# A helical minibinder against a clostridial cell wall hydrolase

## The starting design

The starting design was a 70-residue minibinder that laid two helices across the helices and loops of its target, a cell wall hydrolase from Clostridia. All structures and binding effects described here were computed rather than measured.

Target sequence: MNTTKAALSEQDIPMPVDEYEVLCKIVQAEAGNQDEKGKLLVANVVLNRVEHHVFPDTVTDVVFQDNGGVTQFAPTKNGAYTKSEVTIETMQAVNRALAGEDVSEGALYFKAGTENTWGNHEYLFSHGNHVFFK

Starting design: MKKRKMWRELMADADEIFEDHVKKVEKESKKLSSPAEKNKLIQEMFRDILREMREIWLKRLRERKKKKKQ

Predicted structure:
């Protein structure tokens, strides 16, 4: 008689490749036109959130977090995430981030543009088209 | 913390896969004149990398189950 308990595979298969894909696509959507450091910084922010107690603890949940209906990453709602086509440069930046390279100075947020004030958040630095905060 | 160590271990194993794919795509894309064709090649590579990373991860899970029970 054959195997009956495929239940082992359900509980024992975390899919980090799904997390890798999500990270690549969101970095492409948010920073596709940025240089490699700009892409690395966005990946760092996502991973910093995964490690921080106020945020969800997976890349998928951080990226698709709704915080009571408030979207954290606009590309998840406006179609840019679904349509993003991951480049080699984006994969390289994500690979560096997952390997442990962190140039973000602990940034937990970024915004497009040049405005270096945002409520009570601590401004850290600007790079490319983004401003980074704690 | 466990996730960062797991990622570093997985990425170390996958690094050769990534570099081999990039070399192949860069070589093949030189033969193409269309940005759309080059992008198609890159998207195919991305899917292949994801598939191969999944295979590596599944192999690690099987090895962990063996070691976990010593």
């Amino acid at each position: 008689m054959n195997t009956t308990k495929a239940a082992l595979s359900e509980q024992d298969i975390p899919m980090p490749v799904d997390e890798y894909e999500v990270l690549c696509k969101i970095v492409q959507a948010e920073a596709g036109n940025q240089d490699e450091k700009g892409k690395l910084l966005v990946a760092n922010v996502v991973l910093n959130r995964v490690e921080h107690h106020v945020f969800p603890d997976t890349v998928t949940d951080v990226v698709f977090q709704d915080n009571g209906g408030v979207t954290q990453f606009a590309p998840t709602k406006n179609g840019a995430y679904t349509k993003s086509e991951v480049t080699i440069e984006t994969m390289q930046a994500v690979n560096r981030a997952l390997a442990g390279e962190d140039v973000s100075e602990g940034a937990l947020y970024f915004k497009a543009g040049t405005e270096n004030t945002w409520g009570n958040h601590e401004y850290l630095f600007s790079h490319g088209n983004h401003v980074f905060f704690k | 913390m466990k996730k960062r160590k797991m990622w570093r271990e997985l990425m170390a194993d996958a690094d050769e896969i990534f570099e081999d794919h990039v070399k192949k795509v860069e070589k093949e894309s030189k033969k193409l004149s269309s940005p759309a064709e080059k992008n198609k090649l890159i998207q195919e590579m991305f899917r292949d990398i994801l598939r191969e990373m999944r295979e590596i991860w599944l192999k690690r899970l099987r090895e962990r189950k063996k070691k976990k029970k010593q």

Binder helix 1 ran from target E51 and D57 past L98 to I88. Helix 2 returned from target E85, across Y20 and V17, to the loop bearing I13. Each mutant was made from the best design so far and compared with it.

## The target loop around P14

W7->R + W57->N in the binder was predicted to be on par with the starting design, which was retained. Binder R7 gave up the tryptophan's contacts with target P16, E19 and Y20, but reached L47 and formed a salt bridge with E51. Binder N57 stayed against target P16 and added a hydrogen bond to the V17 backbone. Polar gains may have offset lost packing.

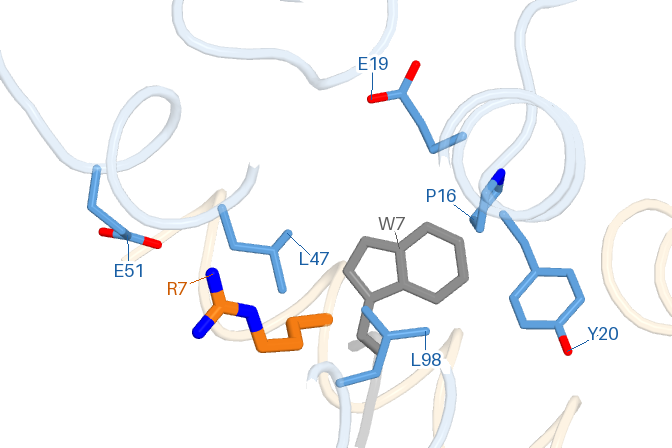
W7->R, with the old side chain gray, the new one orange, and target P16, E19, Y20, L47, E51 and L98 blue. The close-ups each come from a single predicted structure, whose polar contacts are dashed; the text follows the consensus of the predictions, so the two can differ.

For the I49->Y + W57->N + K68->R mutant, the interface was predicted to bind better, and this became the best design so far. Binder I49 had only grazed target M91, whereas Y49 lay against Y20. Binder N57 left target P16 for I13 and hydrogen-bonded to the M15 backbone, while binder W7 gained a bond to the target P14 backbone. Position 68 made no lasting contact before or after. Aromatic packing and bonds to exposed loop backbone plausibly helped, though no change was isolated.

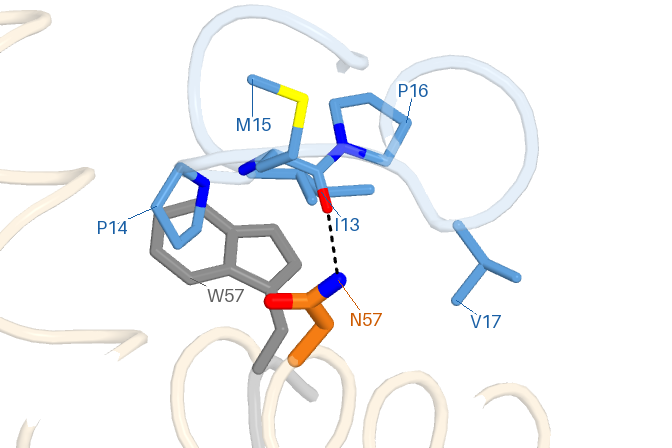
W57->N beside target I13, P14, M15, P16 and V17.

## Helix 2 and the patch around target Y20

The Q43->Y + Y49->M + R68->T mutant was expected to bind the target far worse. Binder Y43 lost the glutamine's contact with target E85 and its bond to the V86 backbone, and binder M49 met target M91 instead of Y20. Position 68 remained disengaged. The binder shifted, perhaps because helix 2 had lost both polar and aromatic support.

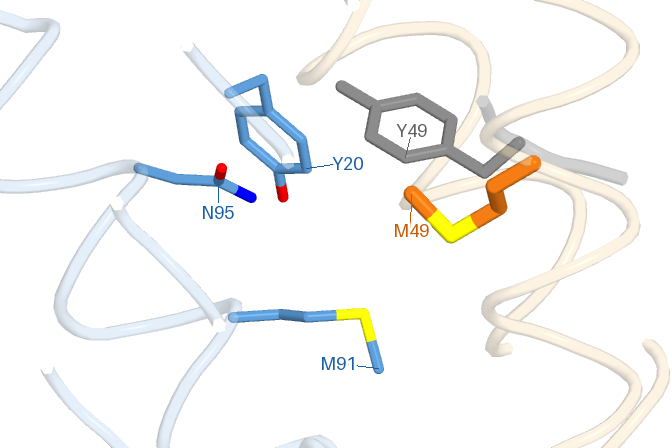
Y49->M with target Y20, M91 and N95.

M45->P + F46->M + Y49->L gave a much poorer binder in the prediction. The original residues had covered target Y20, E21, C24, V86 and M91, but the mutant could not be placed reliably, so its contacts offered no explanation. Proline lacks a backbone amide hydrogen and may have disrupted helix 2.

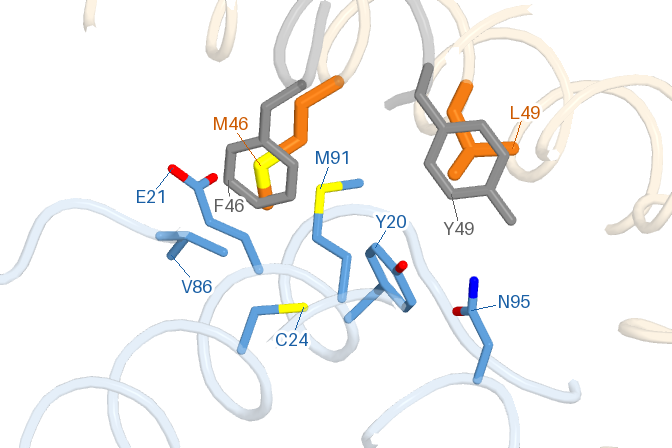
F46->M + Y49->L with target Y20, E21, C24, V86, M91 and N95.

For the M1->W + L10->M + F46->S mutant, computed binding was far worse. Binder F46 had spanned target Y20, E21, C24, V86 and M91, whereas serine reached only M91. Binder positions 1 and 10 kept their partners, which suggested that the main cost lay in vacating a largely nonpolar site.

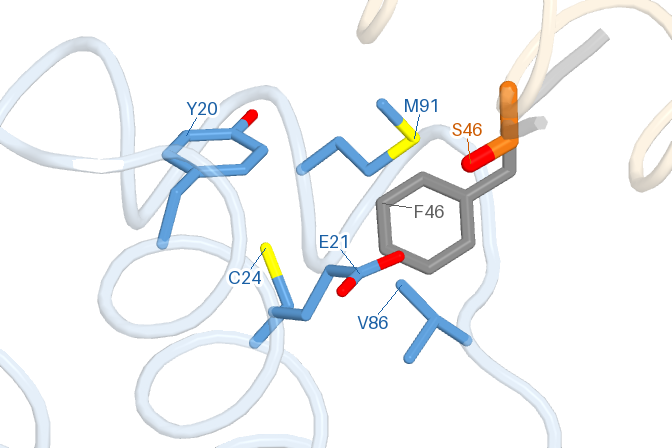
F46->S among target Y20, E21, C24, V86 and M91.

The N39->H + M53->L mutant was predicted to bind about as well and was not carried forward. Binder H39 lost the hydrogen bond to target E85, and binder L53 kept target Y20 while releasing V17. The peripheral bond seemed dispensable, and leucine an adequate nonpolar substitute for methionine.

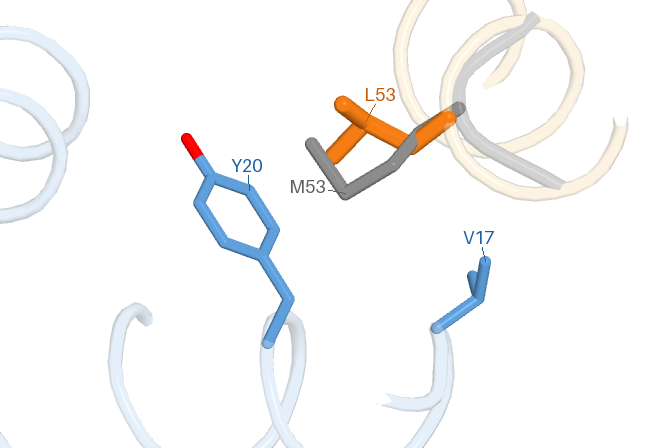
M53->L beside target V17 and Y20.

With L10->V + V25->M + L50->K, the design was expected to be a poorer binder. Binder positions 10 and 25 kept their partners. Like leucine, binder K50 touched target V17 and Y20, but it replaced packing against E21 with a salt bridge. That ion pair may not have repaid the cost of drawing a charge out of water.

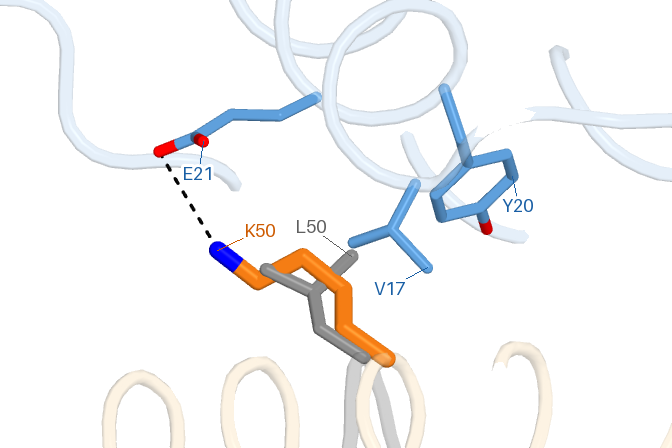
L50->K with target V17, Y20 and E21.

## Helix 1 and the central patch

For the W7->R + I42->T + K69->D mutant, the modelled interface bound worse. Binder R7 again paired with target E51, but lost L47, V50 and the bond to the P14 backbone. Binder T42 kept target T87 and lost I88, while position 69 stayed uninvolved. Arginine had been tolerated earlier alongside W57->N, so the difference could reflect either the accompanying changes or the tryptophan's altered surroundings.

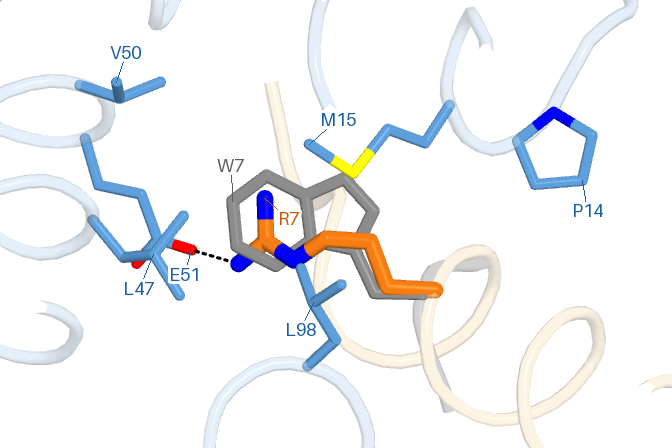
W7->R among target P14, M15, L47, V50, E51 and L98.

The Y49->S + R54->V mutant was computed to bind the target far worse. Binder S49 no longer reached target Y20, while binder V54 retained the arginine's contact with V17. Loss of the aromatic packing was a plausible cause, although both new residues also favor helices less than arginine does.

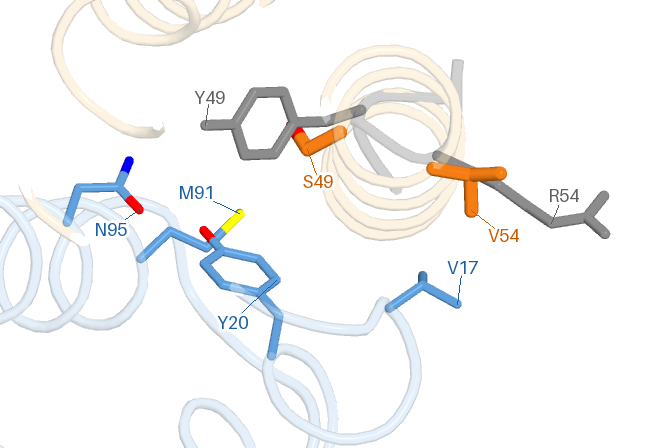
Y49->S + R54->V with target V17, Y20, M91 and N95.

R8->E + V22->L + F46->Y was predicted to make a poorer binder. Binder E8 lost the backbone bond to target L98 and the contact with A99, while binder L22 stayed on I88. Binder Y46 kept only target V86 and M91, and the binder moved on the surface. The added hydroxyl may have fitted poorly where phenylalanine had sat.

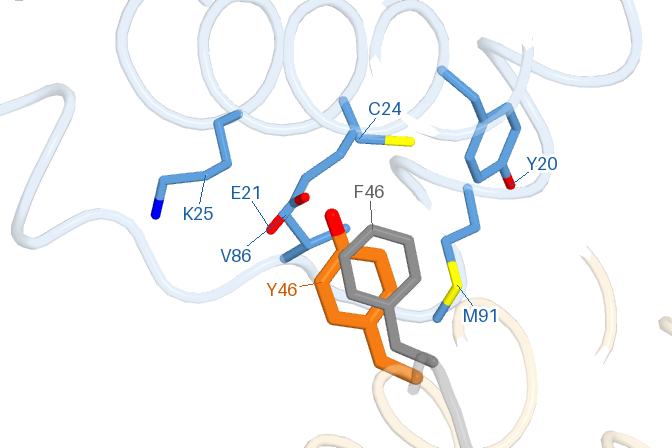
F46->Y with target Y20, E21, C24, K25, V86 and M91.

For the R4->K + R8->Q mutant, the interface was expected to bind worse. Binder R4 had hydrogen-bonded to target N48 and formed a salt bridge with E51, whereas lysine merely brushed E51. Binder Q8 kept target A99 but lost the backbone bond to L98. Charge alone apparently could not reproduce the interactions of arginine's broad guanidinium group.

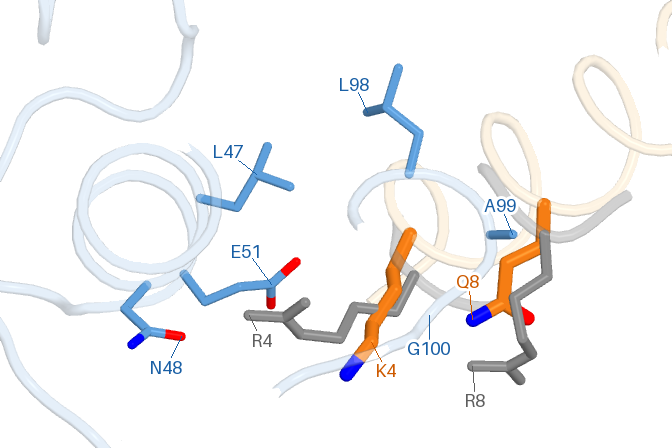
R4->K + R8->Q near target L47, N48, E51, L98, A99 and G100.

The F18->I + M53->V mutant was predicted to bind much more weakly. Binder I18 kept target M91 but lost Q92, and binder V53 kept target V17 but lost Y20, which the tolerated leucine had preserved. The binder also settled differently. These shorter, beta-branched side chains probably lacked the reach of the originals.

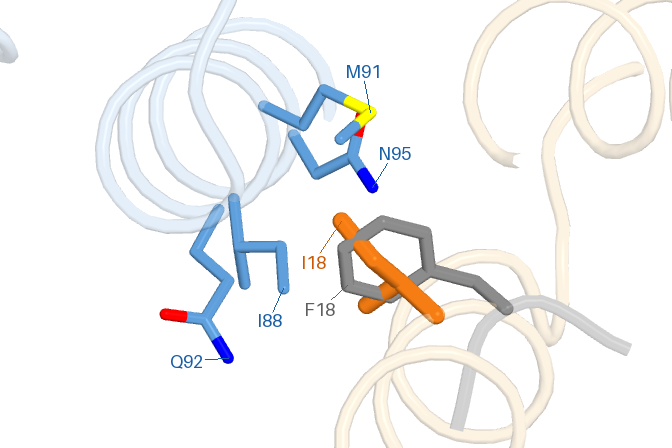
F18->I beside target I88, M91, Q92 and N95.

W7->N + F46->Y yielded a far poorer binder in the computation. Binder N7 retained only a glancing contact with target L98, giving up the tryptophan's broad packing and its bond to the P14 backbone. Binder Y46 again lost target Y20, E21 and C24. Both helices thus lost packing, and their contributions could not be separated.

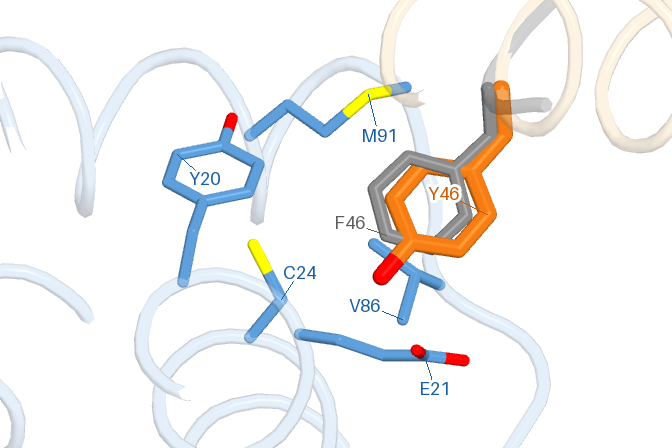
F46->Y among target Y20, E21, C24, V86 and M91.

For the V22->P + L50->N mutant, predicted binding fell sharply. Binder N50 kept target E21 but lost V17 and Y20, surfaces better suited to leucine. Binder P22 added target M91 to the existing I88 contact, yet may have distorted helix 1, where binder W7 and L10 lost interactions with target P14.

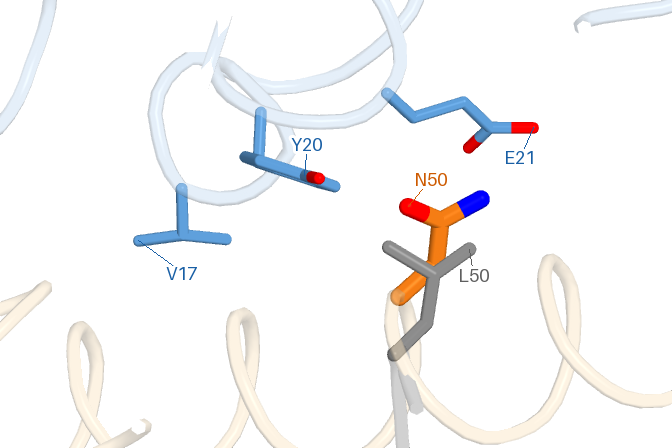
L50->N with target V17, Y20 and E21.

The R4->A + F46->M + L61->M mutant was expected to bind the target far worse. Binder A4 could not form the arginine's bonds to target N48 and E51. Binder M46 kept the phenylalanine's partners except target E21, and binder M61 exchanged target L8, D12 and I13 for P14. Binder W7 also lost contacts, so the cost may have been widely spread.

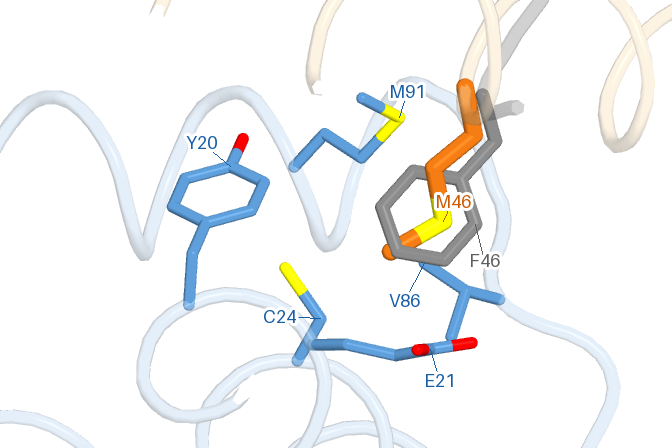
F46->M among target Y20, E21, C24, V86 and M91.

K3->E + M45->F was modelled as a much poorer binder. Binder E3 lost the lysine's bond to the target D57 backbone and brought a negative charge near that acidic residue. Binder F45 touched target I88 as well as the original M91, but binder M6 and W7 lost their hold on target P14. Either repulsion or added bulk could have unsettled the interface.

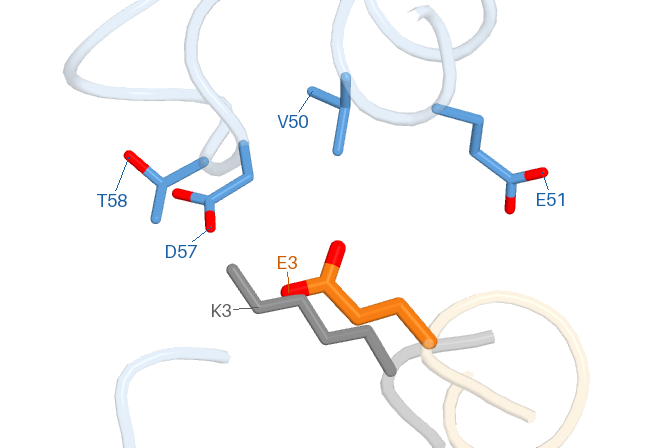
K3->E near target V50, E51, D57 and T58.

## Helix 2 beside target D12

For the F18->I + R60->Y + R64->V mutant, the interface was computed to bind worse. Binder I18 again lost target Q92. Binder Y60 and V64 made no lasting contacts, whereas the arginines had respectively rested on target P14 and formed a salt bridge with D12. The binder shifted, plausibly because support had weakened at separate sites.

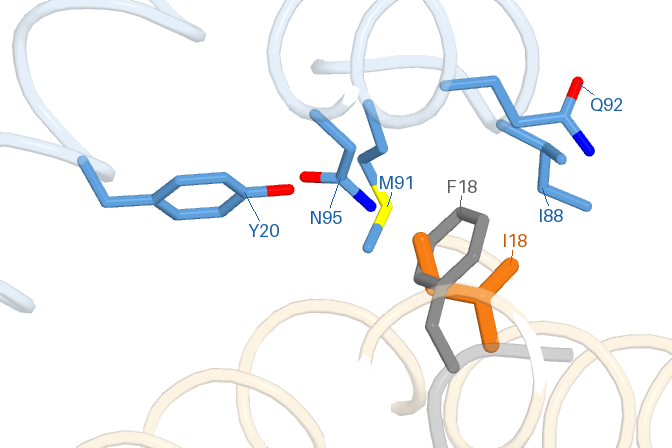
F18->I with target Y20, I88, M91, Q92 and N95.

The R60->L + L61->G mutant was predicted to bind the target better and was carried forward. Binder L60 kept the contact with target P14, offering a nonpolar side chain to the proline ring. Binder G61 only skimmed target L8, D12 and I13, against which leucine had packed, while binder R62 newly reached L8. Removing bulk may have let the target loop settle, but contacts were also lost elsewhere, and the pattern did not clearly explain the gain.

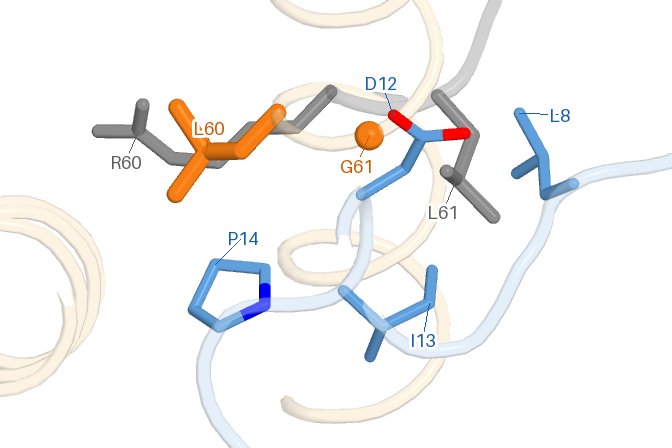
R60->L + L61->G beside target L8, D12, I13 and P14.

## The whole interface

The best design overall carried I49->Y + W57->N + R60->L + L61->G + K68->R. It had a confidently modelled interface and was predicted to bind better than the starting design.

Final design: MKKRKMWRELMADADEIFEDHVKKVEKESKKLSSPAEKNKLIQEMFRDYLREMREINLKLGRERKKKRKQ

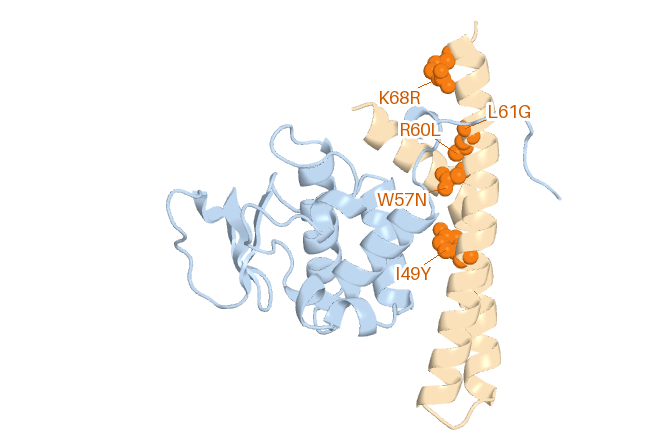
The final complex, with the target pale blue, the binder pale orange, and side chains that differ from the start as orange spheres.

The predictions favored a nonpolar core over target Y20, C24, V86 and M91. On the binder, this meant phenylalanine at 18 and 46, tyrosine at 49, leucine at 50, and methionine or leucine at 53. A second anchor came from binder W7, which lay against target M15, L47, V50 and L98 while bonding to the P14 backbone.

Around these anchors, the favored designs made specific polar contacts: binder R4 with target N48 and E51, and binder K3, Q43 and N57 with the backbones of target D57, V86 and M15, respectively. Beside the target loop, binder L60 and G61 were favored as a pair, and in that design binder R68 formed a salt bridge with target D12.

Because every mutant combined changes, these preferences remained inferences. The predictions argued against proline within either helix, smaller or more polar residues in the core, tyrosine at binder position 46, and negative charge at binder position 3. A new salt bridge was no assurance of better predicted binding when it displaced nonpolar packing.